# Fitting a nanobody to the exposed strands of a PqqD family protein

How do you cover a patch of greasy side chains while also satisfying the polar backbone that runs through it? That is the problem posed by this PqqD family protein from an Alphaproteobacteria bacterium, where aromatic and aliphatic residues on β-strands lie beside a helix carrying an arginine.

Target: MALLRRNPDMTVTTLEDGTFVVDPSTQAIFYLDTLAGGVWTALAEPMSAADLEALLLDAFPDRPRDTIIADLTALLRSMTERGLLLTSSD

Starting nanobody: EVQLQASGGGFVQPGGSLRLSCAASGSTSGDFMVGWFRQAPGKEREFVSAIRWSGDGTSYYADSVKGRFTISRDNSKNTVYLQMNSLRAEDTATYYCAPIDTGGTGKLYAYWGQGTQVTVSS

A model of the two together, with the target as the first chain:
């Protein structure tokens, strides 16, 4: 089972209404909206995609399940492609 | 790929005002933000403000500049502005504008330019 974790090399600016992350190796800058910011926060410790999914389904019981799963899947792919998240074997 | 160029820096007294410009060229039809960052000598580059390039123009500010700086855009001129009021000595820095990746379908890489110098001194 693969675990997701924050890329530890990123520098983070957290505002009340948004999170901005800079990759010092590429100088790329990323904005994390509420969902992405929440995933980033949850990954203070490594978690599997399945555990993140369960966390979000529990946190948003009034939202359609299929919508939550699709949004999380796309978000995790995007964050990994950008180097914000790393994957590892547990 | 979007290209951003900062200008409009200068010397100003404490309490004064200055307006910076960030001119955009190249591929400007995407979903991204324009951000202002600053770097004072001996310090790390820090976030100042950001605005969405498209849509309703949602804006963000670092706590240190809230209430004093206003970010805006003029899409007809492909330009983002940073109006800086009530300037303080600690605002002295080189100011840069750069694109911010919002997590859309394509990756967006920042290309930092020369920046523009703002010096607040009596």
């Amino acid at each position: 089972m693969a675990l997701l974790r924050r890329n530890p090399d990123m520098t983070v600016t957290t505002l009340e209404d948004g999170t901005f992350v800079v990759d010092p190796s590429t100088q790329a800058i990323f904005y994390l909206d509420t969902l992405a910011g929440g995933v980033w926060t949850a990954l203070a410790e490594p978690m599997s995609a399945a555990d993140l999914e369960a966390l979000l389904l529990d946190a948003f019981p009034d939202r359609p399940r299929d919508t939550i799963i699709a949004d999380l899947t796309a978000l995790l792919r995007s964050m990994t492609e950008r180097g914000l998240l790393l994957t590892s074997s547990d | 790929e979007v290209q951003l160029q900062a200008s409009g820096g200068g010397f100003v007294q404490p309490g004064g005002s200055l307006r910076l410009s960030c001119a955009a060229s190249g591929s400007t039809s995407g979903d991204f933000m324009v951000g202002w960052f600053r770097q004072a000598p001996g310090k790390e580059r820090e976030f100042v403000s950001a605005i969405r390039w498209s849509g309703d123009g949602t804006s963000y500010y670092a706590d240190s500049v809230k209430g004093r700086f206003t970010i805006s855009r003029d899409n007809s001129k492909n330009t983002v502005y940073l109006q800086m009021n009530s300037l303080r000595a600690e605002d002295t820095a080189t100011y840069y504008c750069a694109p911010i990746d919002t997590g859309g379908t394509g990756k967006l890489y920042a290309y930092w330019g020369q920046g523009t110098q703002v010096t607040v001194s009596s």

All structures and binding effects here are model predictions, and experiments might show something different. Numbering is sequential along each chain, with no antibody scheme applied, and every change is in the nanobody.

At the start, the nanobody's M33, F47, A50 and Y60 gather around target F20, while its F37 and W112 rest on target I29. CDR3 runs along the target's I29–Y31 strand and reaches R82 on the helix. The starting design is the first running best.

## 1. I100L and Y109K

Together, these CDR3 changes are predicted to be severely damaging. I100 lies against target F20, I29, F30 and Y31, whereas Y109 has no steady contact. The mutant has no reliable binding pose. Losing isoleucine's branched shape is a plausible cause, but the lysine could also contribute.

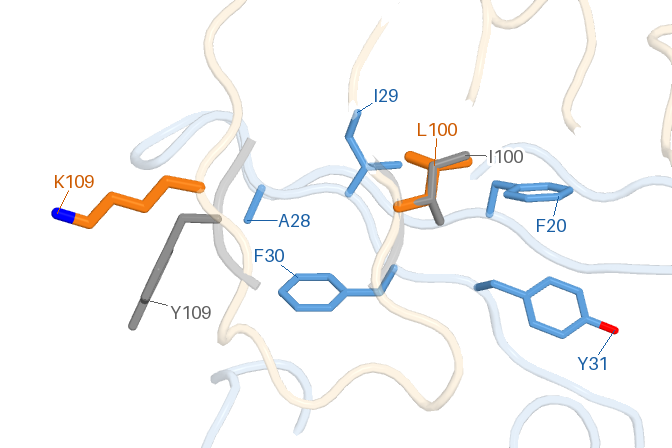
I100L and Y109K, overlaid on the earlier pose near target F20, I29, F30 and Y31, with old side chains gray, new ones orange and target residues blue. Here and below, any dashes link polar atoms that lie close in one sampled model; the description keeps to bonds found in a majority of the models.

## 2. D101L

This mutant is far less likely to bind, by the model. In CDR3, D101 makes backbone hydrogen bonds with target I29 and Y31, leans on F30 and R82, and forms a salt bridge with R82. With leucine, no convincing complex emerges. Leucine has the same backbone groups, so aspartate's side chain may help hold the loop in place.

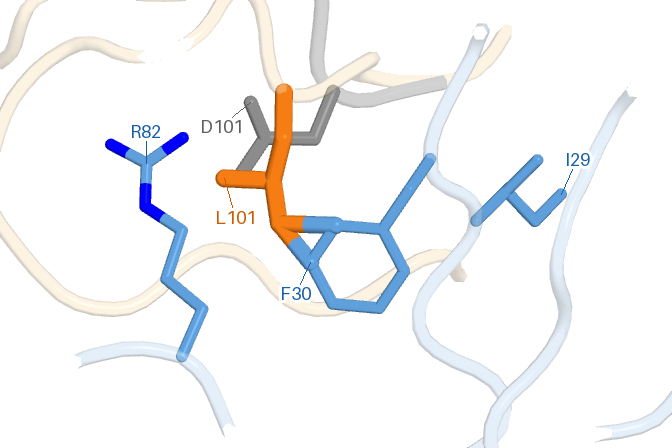
D101L beside target I29, F30 and R82.

## 3. G103N

G103N is predicted to be damaging. This CDR3 glycine only grazes target S78 and R82, and asparagine finds no steady partner. Nanobody A110 gains a backbone hydrogen bond to target Q27, but W112 loses its bond there, and R82 loses both its packing with D101 and its bond to G106. The spread of effects suggests a shifted loop.

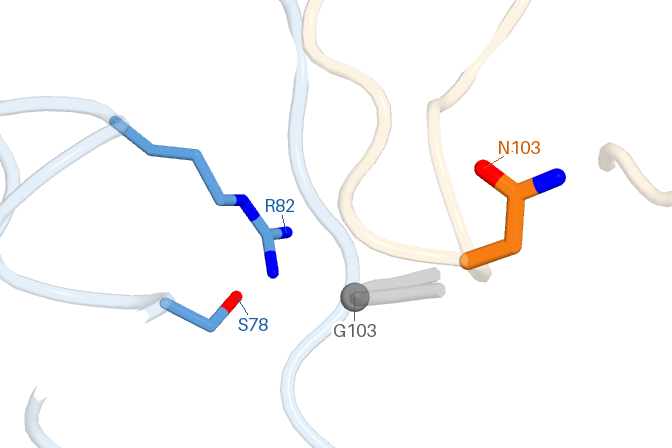
G103N near target S78 and R82.

## 4. L108V

Valine is predicted to be tolerated, with no real gain. L108 in CDR3 merely brushes target A28, and the shorter valine makes no lasting contact, so there seems little to lose. The starting design remains the running best.

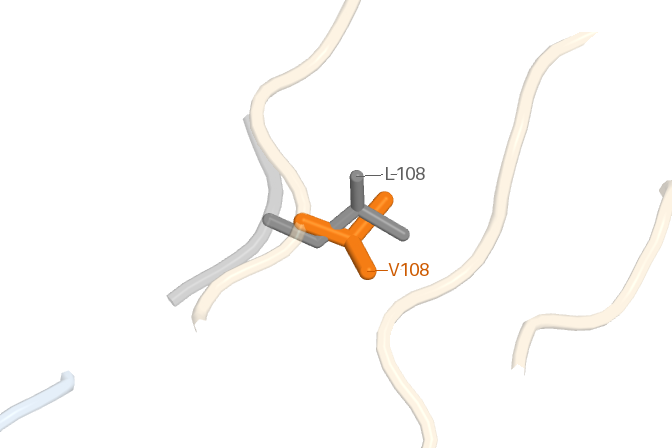
L108V, with no target residue close enough to draw.

## 5. I100F

The model makes this mutant much less likely to bind. Isoleucine's fit against target F20, I29, F30 and Y31 gives way to an uncertain pose. Since both side chains are hydrophobic, this spot probably selects for size and shape as well.

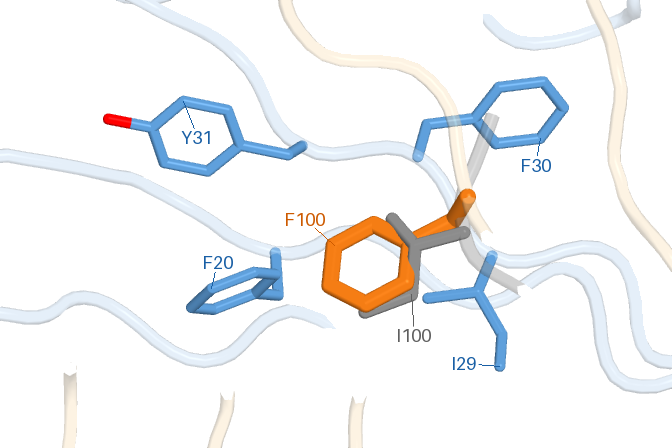
I100F among target F20, I29, F30 and Y31.

## 6. G104A

Predicted binding is essentially unchanged. The CDR3 glycine's backbone hydrogen bond to target R82 disappears, and alanine makes no steady contact in return. That bond appears dispensable, but the change is not kept.

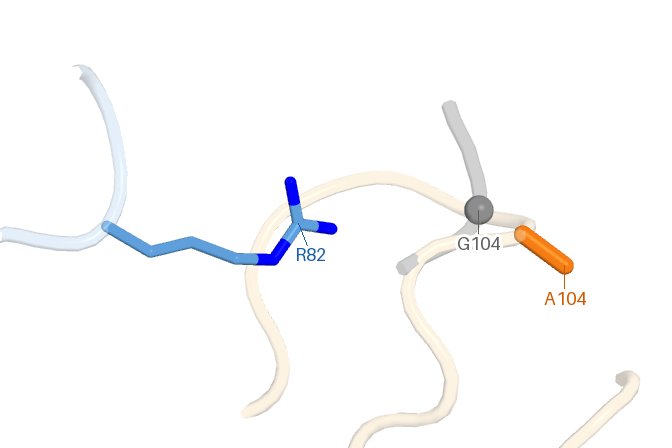
G104A beside target R82.

## 7. R52Q and D101L

This pair is predicted to be highly damaging. R52 in CDR2 hardly reaches target Y31, while D101 ties CDR3 to the strand and to R82. The mutant cannot be placed with confidence. D101L does that alone, so we learn little about R52Q.

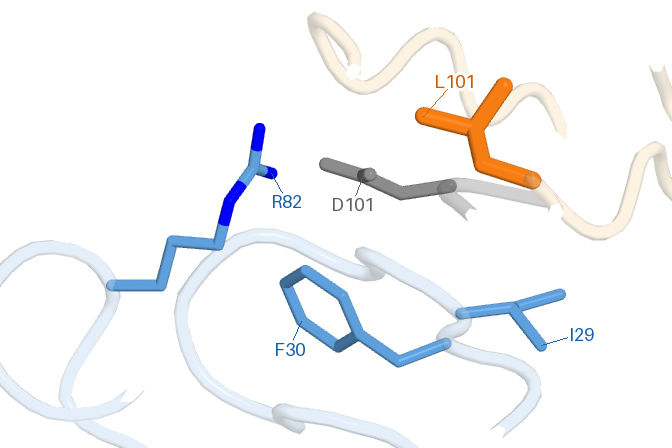
D101L from the double mutant, near target I29, F30 and R82.

## 8. A110G

By the model, A110G is tolerated and leaves binding about level. The CDR3 alanine skims target T26 through I29, and glycine skims only Q27 and A28. Framework R45 gains a hydrogen bond to target Q27, without a net benefit.

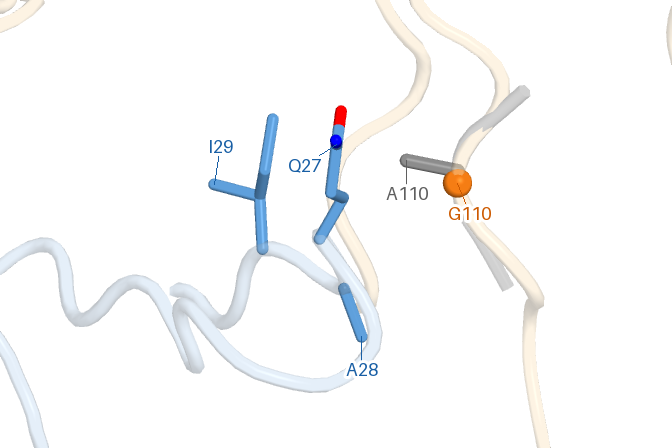
A110G beside target Q27, A28 and I29.

## 9. A98E and K107R

These two CDR3 changes are predicted to be neutral overall. E98 packs against target I29, which alanine scarcely reached. K107 touched target E81 and hydrogen-bonded to its backbone, whereas R107 lies against the like-charged R82. Nanobody Y109 also gains contact with target T26, and A110 bonds to the Q27 backbone. Gains and costs may cancel, and neither change is kept.

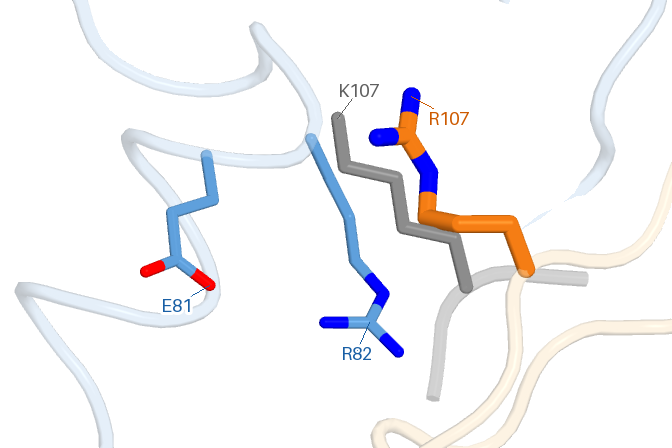
K107R near target E81 and R82.

## 10. A98P and A110P

The two prolines are predicted to be advantageous, and this mutant becomes the running best. Both alanines made only glancing contacts. Now P98 sits against target I29, and P110 against Q27 and A28. Framework F37 also reaches target V22, and Y60 reaches L15.

Proline offers a nonpolar ring and restricts the backbone, so the pair may both fill space and steady the ends of CDR3. Neither is tested alone, so the credit is shared.

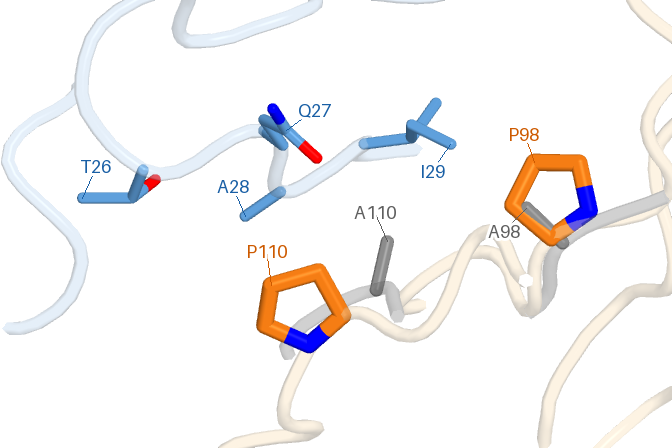
A98P and A110P near target T26, Q27, A28 and I29.

## 11. G103N

With the prolines in place, G103N is predicted to be strongly damaging. Where glycine skimmed target S78 and R82, asparagine now hydrogen-bonds to target D33 and touches L75, while nanobody K107 loses its packing against R82. The new contacts don't explain the decline, which may instead reflect strain in the loop.

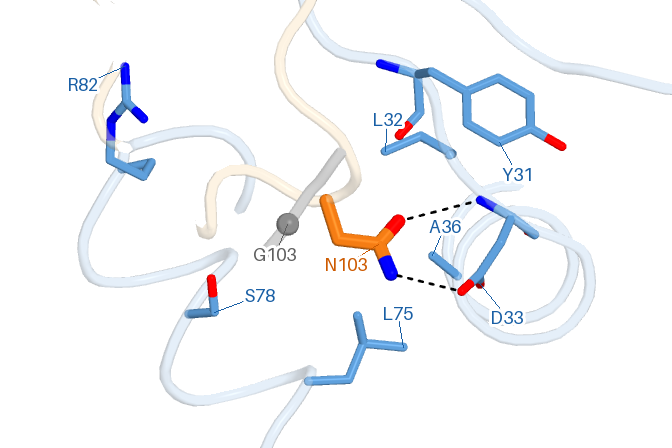
G103N among target D33, L75, S78 and R82.

## 12. P99A

This mutant is less likely to bind, by the model. Either residue at this CDR3 position makes only faint contact with target I29. Nanobody K107 gains a hydrogen bond to the target E81 backbone, but F37 loses contact with V22. P99 probably matters by shaping the loop.

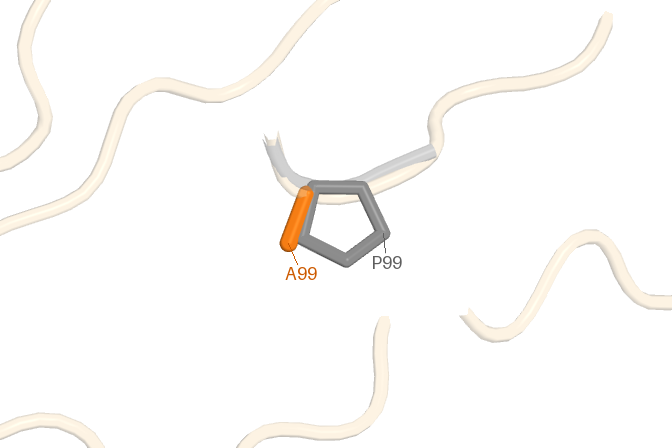
P99A, with no target residue within drawing range.

## 13. I100L and G104Y

Heavy damage is predicted for this combination. The running best has I100 on the target's hydrophobic patch and the G104 backbone bonded to R82, while the mutant has no dependable pose. Both mutants containing I100L fare badly, which casts suspicion on leucine without isolating it or clearing tyrosine.

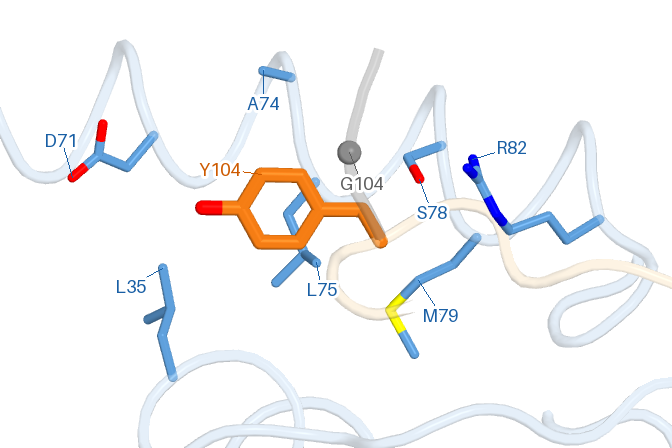
G104Y, overlaid on the earlier pose near target L75, S78, M79 and R82.

## 14. D101E

Glutamate here is predicted to be very damaging. It keeps the charge that pairs with target R82, yet the model no longer settles on a pose. Charge alone is evidently not enough, and the extra methylene may upset the geometry that pairs this backbone with target I29 and Y31.

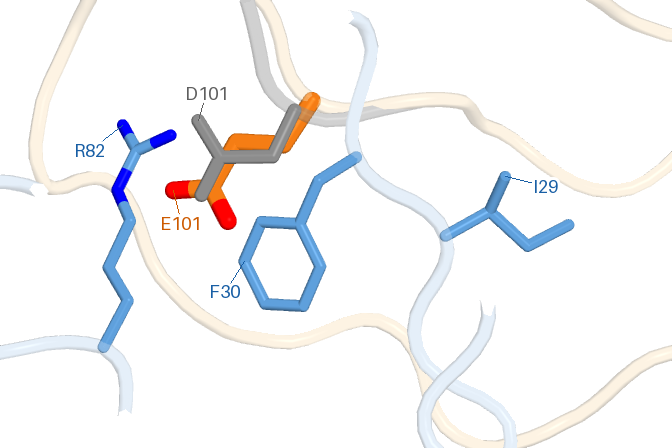
D101E beside target I29, F30 and R82.

## 15. G103E

G103E makes binding far less likely, by the model. Glutamate loses glycine's light touch on the helix and finds no stable partner. Nanobody T102 gains contact with target Y31 and G104 bonds to S78, but D101 and G106 both let go of R82. As with asparagine, the loop may need a conformation that glycine adopts more easily.

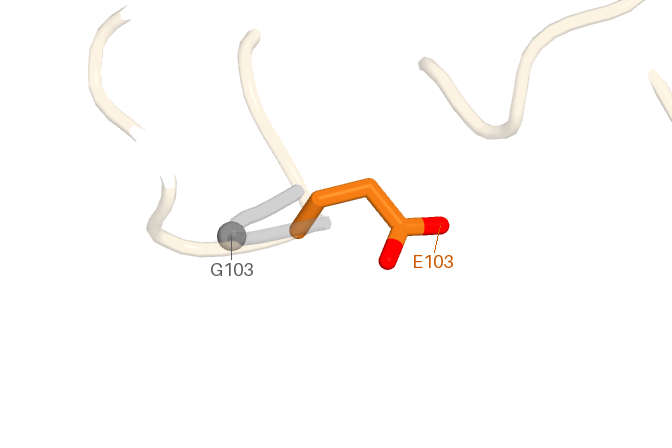
G103E, with the old binder laid onto the new pose and no target residue near enough to draw.

## 16. P99E and D101E

This double change is predicted to be severely damaging. E99, like the proline, barely reaches target I29. E101 loses aspartate's strand pairing and salt bridge, only grazing target Y31. Nanobody I100 comes off F30 and Y31, and G106 loses its bond to R82, though P110 picks up I29. D101E alone could account for the decline.

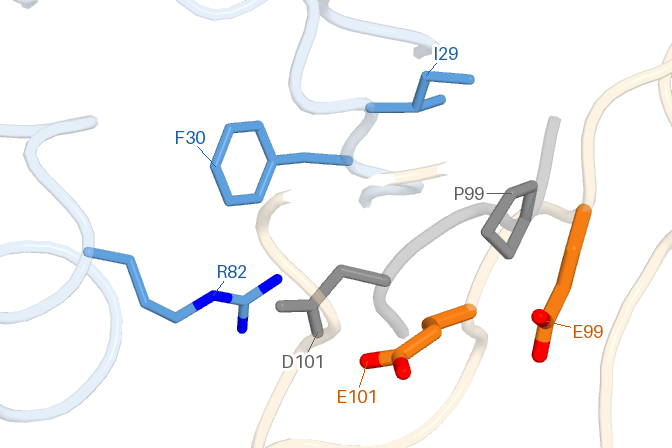
P99E and D101E near target I29, F30 and R82.

## 17. D101G and P110L

The resulting mutant is much less likely to bind, by the model. The changes remove the aspartate beside target F30 and R82 and the proline resting on Q27 and A28, and no credible pose remains. Both could loosen CDR3, and their effects cannot be separated.

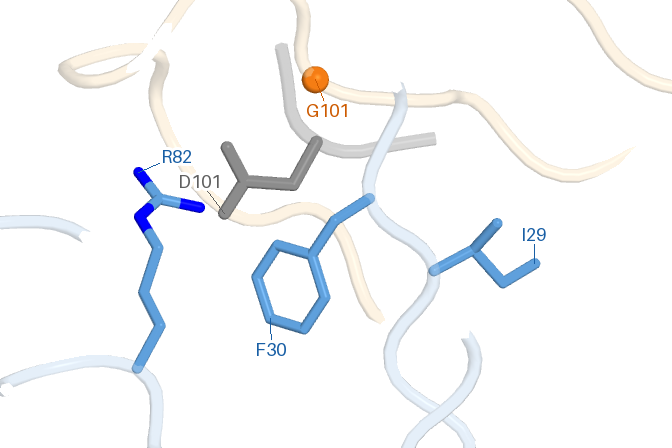
D101G beside target I29, F30 and R82.

## 18. G104L

Leucine is predicted to be advantageous, giving a new running best. Glycine offered a backbone hydrogen bond to target R82, whereas leucine nestles against F30, S78 and R82. It seems long enough to fill a space between strand and helix that alanine could not.

Nanobody T105 now bonds to R82 through its backbone in place of G106, and D101 loses both its packing and its salt bridge with R82. That salt bridge is therefore not essential in this modelled complex.

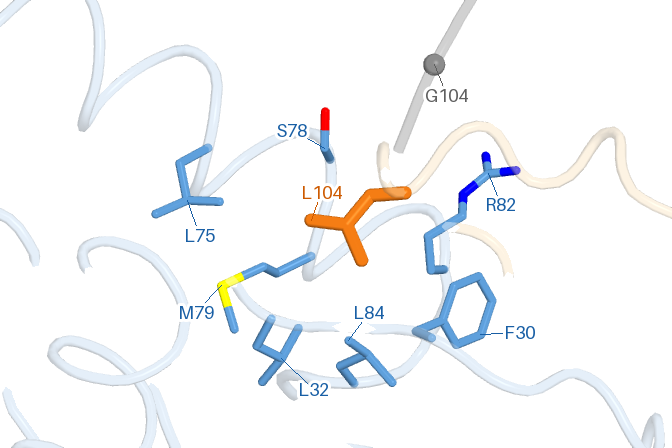
G104L among target F30, L75, S78, M79 and R82, with the old binder laid onto the new pose.

## 19. D101P and T102E

These neighboring changes are predicted to be highly damaging. P101 lacks a backbone NH, and it only brushes target I29 and Y31 where aspartate paired with them. E102, like threonine, hardly contacts Y31. Nanobody I100 loses F30 and Y31, and L104 loses its packing on R82. New hydrogen bonds, from E44 to target T11 and from L104 and G106 to R82, do not compensate. Proline is the likelier cause, though it is not isolated.

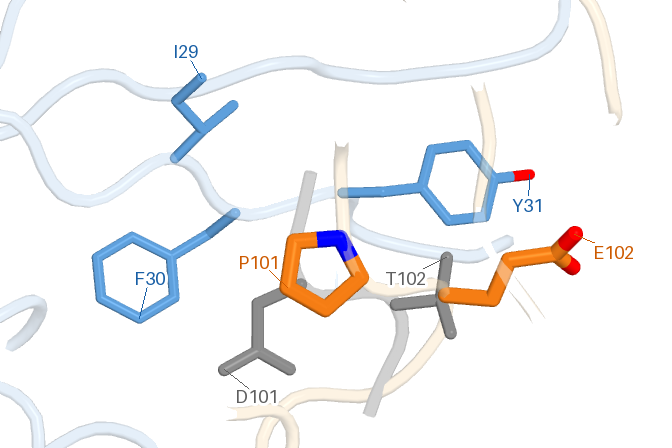
D101P and T102E near target I29, F30 and Y31.

## What this target wants

The best design overall is mutant 18, which carries A98P, G104L and A110P. It has a confidently modelled interface and is predicted to be far more likely to bind than the start.

Final nanobody: EVQLQASGGGFVQPGGSLRLSCAASGSTSGDFMVGWFRQAPGKEREFVSAIRWSGDGTSYYADSVKGRFTISRDNSKNTVYLQMNSLRAEDTATYYCPPIDTGLTGKLYPYWGQGTQVTVSS

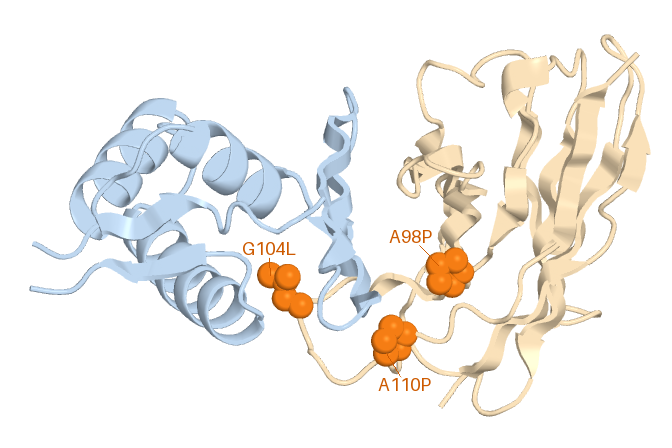
The final complex, with the target pale blue, the nanobody pale orange and the changed side chains as orange spheres.

The predictions favor a hydrophobic cover over target F20, I29, F30 and Y31, centered on the nanobody's branched I100. Its M33, F37, F47, A50 and Y60 complete that cover, although none is varied here. Next door, they favor the short aspartate at 101, with its backbone paired to target I29 and Y31.

Around this core, they favor prolines at 98 and 110 as a pair, proline at 99, glycine at 103, and leucine at 104 to fill the space by target F30, S78 and R82. Position 108 is more forgiving, at least toward valine.

The predictions argue against an aromatic ring at 100 (and possibly leucine), replacing D101 even with glutamate, and adding polar side chains at 103. An extra hydrogen bond appears to be worth little if it disturbs the fit of CDR3 along the strand.